Designing a minibinder against HypA

The site on the bacterial hydrogenase maturation factor HypA poses a mixed chemical problem. An exposed strand edge offers backbone hydrogen bonds, while the surface between it and a neighbouring helix scatters nonpolar side chains among glutamates. A binder has to cover the nonpolar patches while leaving the charged groups access to water or a polar partner.

Target sequence: MHEMSIAQSILDIILQESGNHKVTRVLSVALKVGELSAVETESLRFCFEFLTKGTAAEGAQLDIERVQVTCRCQDCASDFTVKELTFSCPSCGSGKLEMLSGRELSVESFEAE

Starting binder, 63 residues: GRYSDAVRRMPDGGLLYPHALEERPGRWRFLNAYVPPDATPAERRRAEERAERHRREFKAEAQ

None of these binders has been made or assayed, so all structures and binding effects are predictions.

The binder's third strand pairs with the target's edge, its Trp28, Phe30 and Asn32 forming backbone hydrogen bonds with target Ala112, Phe110 and Glu108. Its first two strands face the target helix, and a loop and helix meet target Glu98, Leu100 and Arg103. Each mutant is made from, and compared with, the working design, meaning the best so far. All changes are in the binder.

1. G26L with R29K makes predicted binding much weaker. Binder Gly26, in a loop, and Arg29, on the third strand, only graze target residues Phe110 to Glu113, yet the mutant has no reliable bound arrangement. Those contacts explain little, though the loop may need glycine's flexibility. The starting sequence remains the working design.

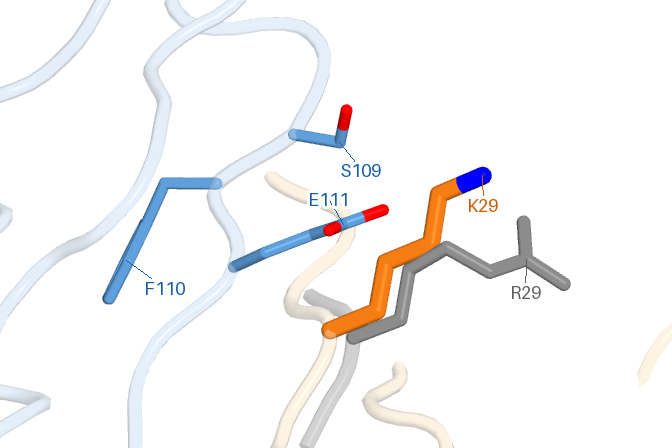
R29K beside target Ser109, Phe110 and Glu111, with the old side chain gray, the new one orange and target residues blue. Each close-up shows one of several predicted models, with close polar atoms joined by dashes; the text counts only contacts that most of the models share.

2. L31I and E43T together are expected to hurt. Binder position 31, on the third strand, brushes target Glu108 and Ser109 either way. In the binder helix, Thr43 trades a salt bridge with target Arg103 for a hydrogen bond to target Glu98, and nearby packing on target Glu98 and Leu100 disappears. New packing by binder Met10 and Pro11 apparently cannot compensate.

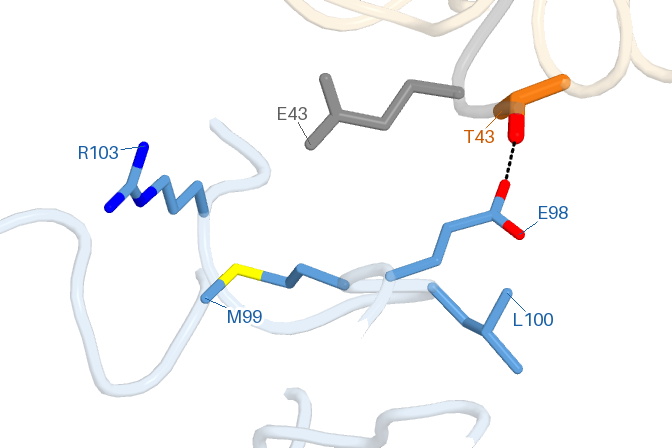
E43T with target Glu98, Met99, Leu100 and Arg103.

3. The L16Y, R27I mutant is a far poorer predicted binder. It cannot be placed on the target with confidence. Binder Leu16 had little contact, whereas Arg27 lay against target Leu27 and formed salt bridges with target Glu111 and Glu113. Isoleucine cannot pair with those acids, a plausible cost, although the tyrosine may also contribute.

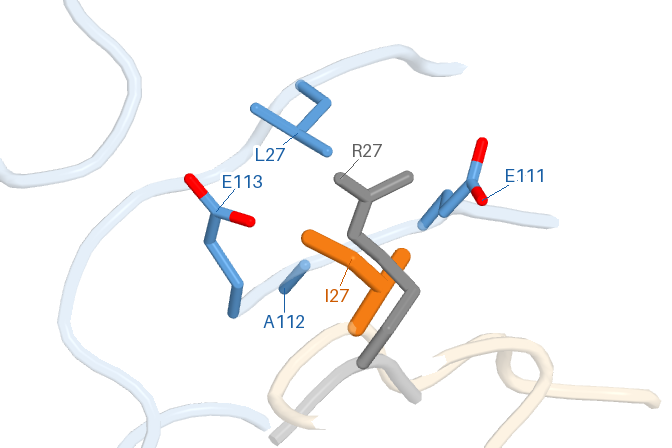
R27I, superimposed on the working design's pose, with target Leu27, Glu111, Ala112 and Glu113.

4. With R8Q and L31S, predicted binding is weaker. On the binder's first strand, Gln8 gains a hydrogen bond to target Gln16, while position 31 stays marginal to the interface. The contacts do not account for the decline.

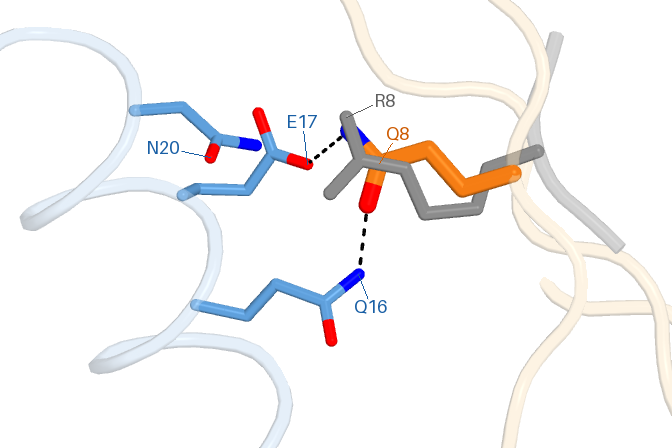
R8Q near target Gln16, Glu17 and Asn20.

5. A42V plus R50Q is predicted to be tolerated, leaving binding about level. In the binder helix, Val42 keeps alanine's contact with target Glu98 and also reaches target Leu100, while Gln50 gives up a faint contact with target Glu108. Neither change is kept.

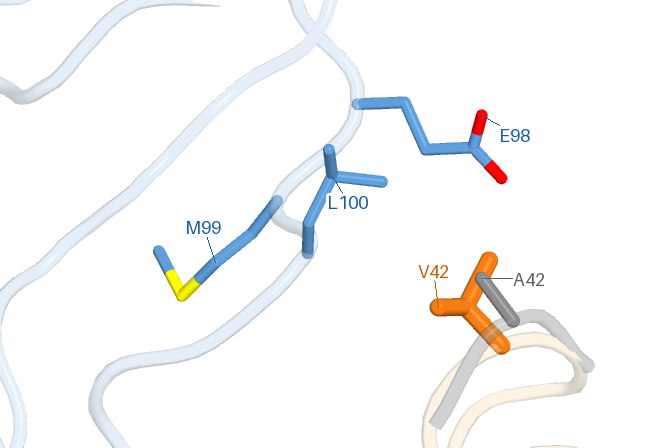
A42V with target Glu98, Met99 and Leu100.

6. Combining E23L and E43R is predicted to be severely damaging. No dependable complex emerges. Replacing binder Glu23 removes an acid near target Glu111, but Arg43 puts a positive charge where glutamate paired with target Arg103. Repulsion there could outweigh any relief.

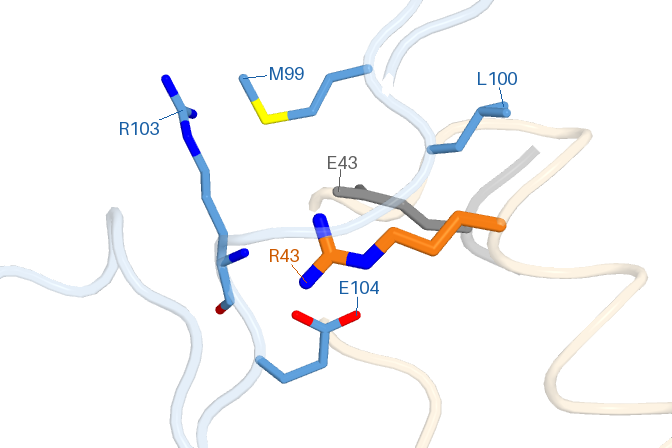
E43R among target Met99, Leu100, Arg103 and Glu104.

7. The mutant carrying E23K and R45Q is expected to be a weaker binder. Lys23, on the binder's second strand, ends the like-charge approach to target Glu111 but finds no steady partner. Binder helix position 45 has no lasting contact before or after, so the cause is unclear.

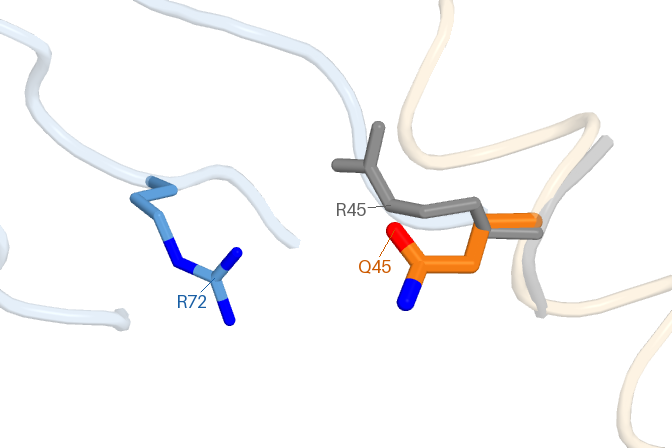
R45Q and target Arg72.

8. W28M and N32K are expected to hurt greatly. The binder's position becomes uncertain. Both original residues belong to the paired strand, and binder Trp28 also rested against target His21 and Val23. Flexible methionine may be a poor substitute for that broad ring, though its effect cannot be separated from the lysine's.

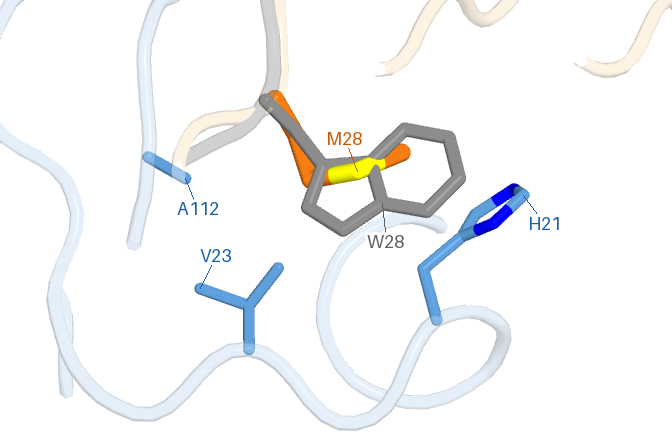
W28M beside target His21, Val23 and Ala112.

9. With M10E and H54Y, predicted binding is stronger. In the binder helix, His54 only skimmed target Glu108, whereas the longer tyrosine donates a hydrogen bond to it. On the binder's first strand, Glu10 touches target Ile13 less than methionine did. The new bond is a plausible benefit, but neither change is tried alone. Both enter the working design.

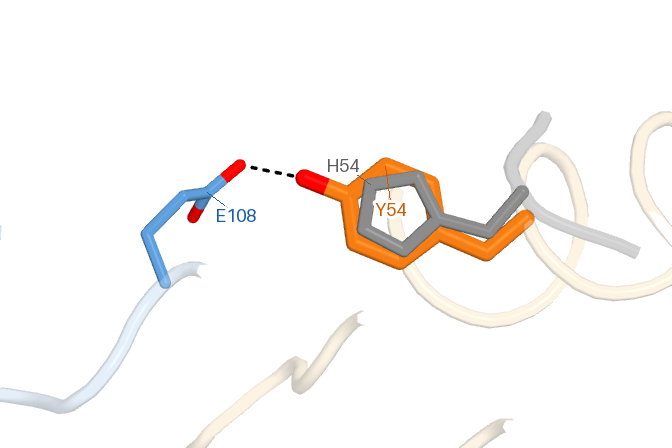
H54Y and target Glu108.

10. R8A with W28Y gives a much poorer predicted binder. Binder Tyr28 keeps the backbone bond to target Ala112 and packing on target His21 and Val23, even spreading to their neighbours. However, the hydrogen bonds from binder Ser4 to target His21 and from binder Arg46 to target Leu100 vanish, as does position 8's light contact with the target helix. Touching more residues need not mean fitting better.

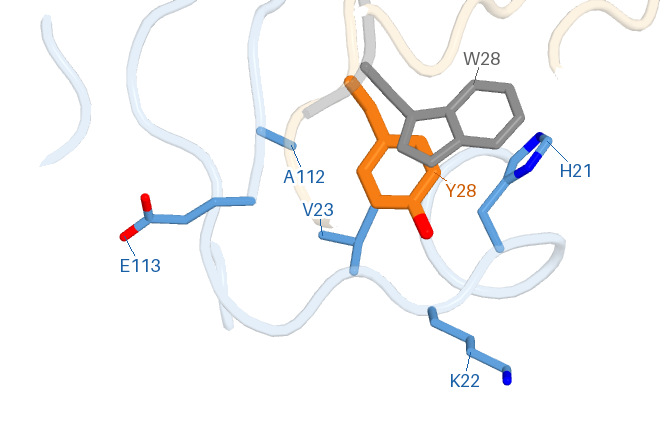
W28Y with target His21, Lys22, Val23, Ala112 and Glu113.

11. S4R and P18F are predicted to be damaging. On the binder's first strand, Ser4 hydrogen-bonded to target His21, which the longer arginine merely brushes. On its second, Phe18 lies against target Glu17 as proline did. The pair seems to sacrifice a short polar contact for little return.

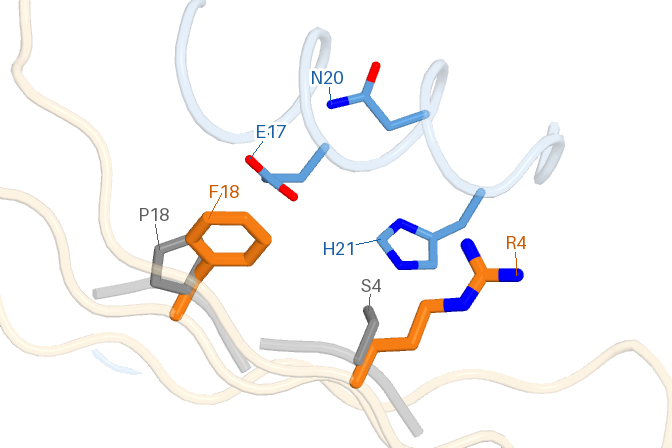
P18F and S4R near target Glu17, Asn20 and His21.

12. After R27M and F30A, predicted binding is far weaker. The mutant finds no trustworthy placement. Binder Phe30 sat against target Glu17, His21 and Phe110, bridging helix and strand, and alanine would probably leave a hollow there. Binder Arg27, which lay on target Leu27, is replaced too, so the blame may be shared.

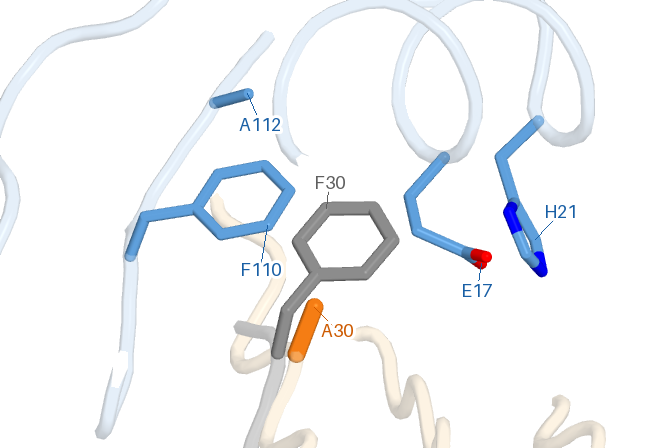
F30A, superimposed on the working design's pose, with target Glu17, His21, Phe110 and Ala112.

13. Pairing W28Y with A42E is expected to hurt badly. Binder Tyr28 retains tryptophan's contacts, but the bond from binder Ser4 to target His21 is lost again, suggesting that the smaller ring alters the local fit. Binder Glu42 also brings a negative charge close to target Glu98, which may add to the cost.

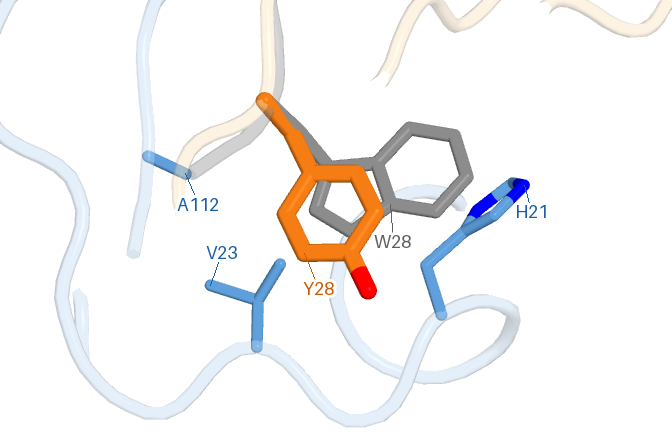
W28Y beside target His21, Val23 and Ala112.

14. P18Q together with R46Q is predicted to be advantageous. Binder Gln18 still lies against target Glu17, and binder Gln46 stays on target Leu100, here without arginine's hydrogen bond to its backbone. Elsewhere, binder Arg8 bonds to target Gln16 and binder Leu16 settles on target Ile13. Removing a strand proline, which lacks a backbone NH, may help the sheet sit better, though either change could be responsible. Both are carried forward.

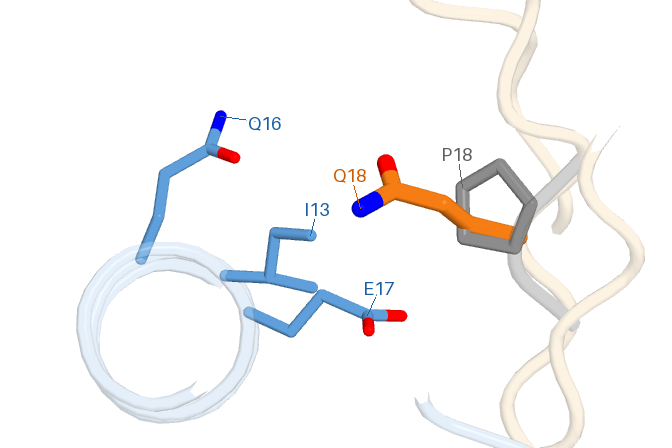
P18Q with target Ile13, Gln16 and Glu17.

15. The L16N, A42T mutant is a better predicted binder. Binder Thr42 keeps alanine's packing on target Glu98 and adds a hydrogen bond, as suits a hydroxyl beside a carboxylate. On the binder's second strand, Asn16 largely withdraws from target Ile13. Binder Arg45 also no longer sits near the like charge of target Arg72. Better polar matching may explain the gain, and the working design takes both changes.

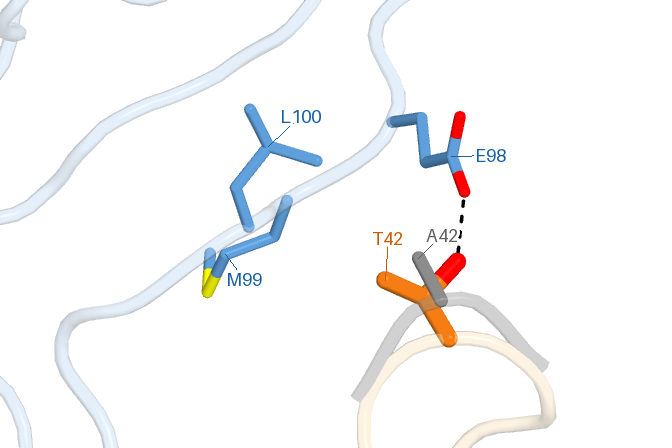
A42T near target Glu98, Met99 and Leu100.

16. L31R and T42Y leave predicted binding essentially unchanged. Binder Arg31 rests on target Ser109 as leucine did. Binder Tyr42 exchanges threonine's contacts with target Glu98 for packing on target Leu100, perhaps an even trade. The working design stays as it is.

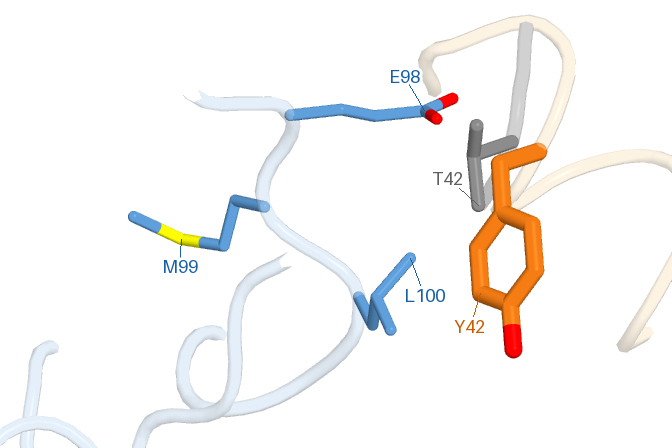
T42Y with target Glu98, Met99 and Leu100.

17. With R8S and D38P, the mutant is expected to be a much weaker binder. Its bound position is unresolved. Binder Arg8 had packed against and bonded to target Gln16, while Asp38, in the binder loop, held target Arg103 through a salt bridge and a backbone hydrogen bond. Serine is short and proline rigid and uncharged, so both attachments may suffer.

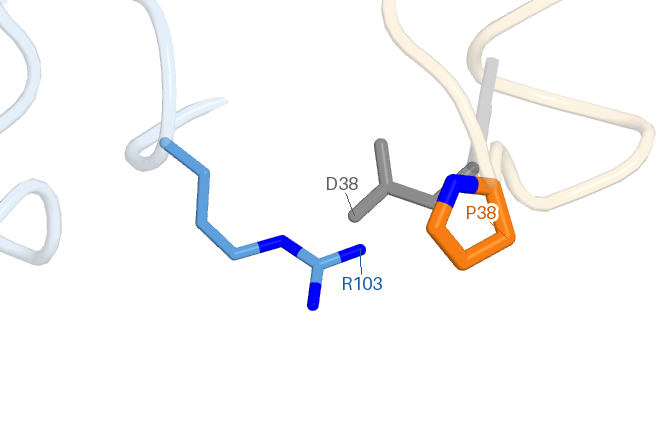
D38P and target Arg103.

18. N16I plus T42E weakens predicted binding. Binder Ile16 packs against target Ile13, while binder Glu10 loses its contact there. Binder Glu42 forms a salt bridge with target Arg72, touches target Leu100 and has a backbone hydrogen bond with target Glu98, but no longer packs on that glutamate. These gains may be worth less than the contacts they replace.

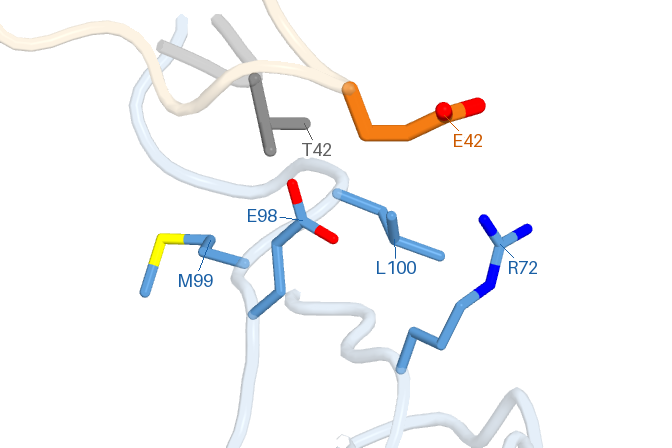
T42E among target Arg72, Glu98, Met99 and Leu100.

19. R8A with A39Q is predicted to be very damaging. Binder Ala8 loses arginine's hold on target Gln16, and binder Gln18 loses its hydrogen bond to the same residue. Binder loop position 39 only grazes target Arg103 either way. Releasing the target helix is a likely cost, apparently not repaid by new contacts from binder Thr40 to target Glu98 and Met99.

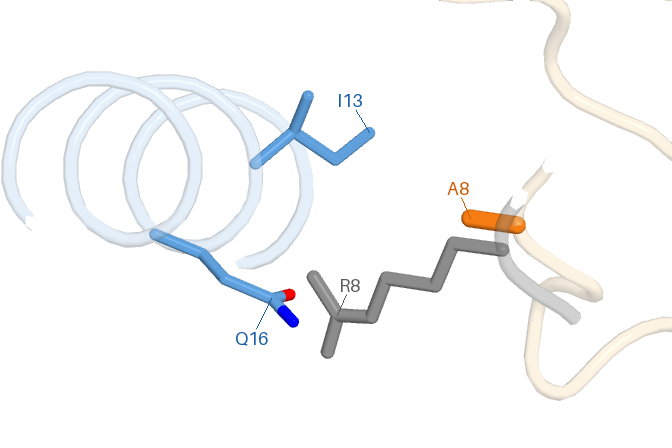
R8A near target Ile13 and Gln16.

The best design overall is mutant 15, which carries M10E, L16N, P18Q, A42T, R46Q and H54Y. Its interface is confidently modelled, and its predicted binding is much stronger than that of the start.

Final sequence: GRYSDAVRREPDGGLNYQHALEERPGRWRFLNAYVPPDATPTERRQAEERAERYRREFKAEAQ

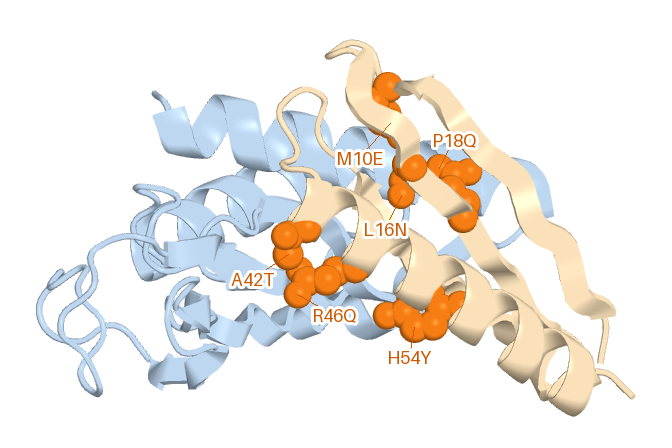
The final complex, with the target pale blue, the binder pale orange and side chains that differ from the start as orange spheres.

The predictions favor a binder that pairs a strand with the target's edge and covers the adjoining surface with large aromatic side chains: binder Trp28 on target His21 and Val23, and binder Phe30 on target Glu17, His21 and Phe110. They favor complementary charges on either side, with binder Arg27 meeting target Glu113, and binder Asp38 and Glu43 meeting target Arg103.

Around that core, they favor hydrogen-bonding side chains of suitable reach. Binder Ser4 serves target His21, binder Arg8 and Gln18 serve target Gln16, and the hydroxyls of binder Thr42 and Tyr54 serve target Glu98 and Glu108. Binder position 42 also appears to accept valine or tyrosine packing on target Leu100.

Because the changes came in pairs, each single-position preference is an inference. With that caution, the predictions argue against shrinking the binder's aromatics at 28 and 30, removing the charges at 27, 38 and 43, shortening Arg8, putting a long side chain at 4, or placing an acid at 42 beside target Glu98.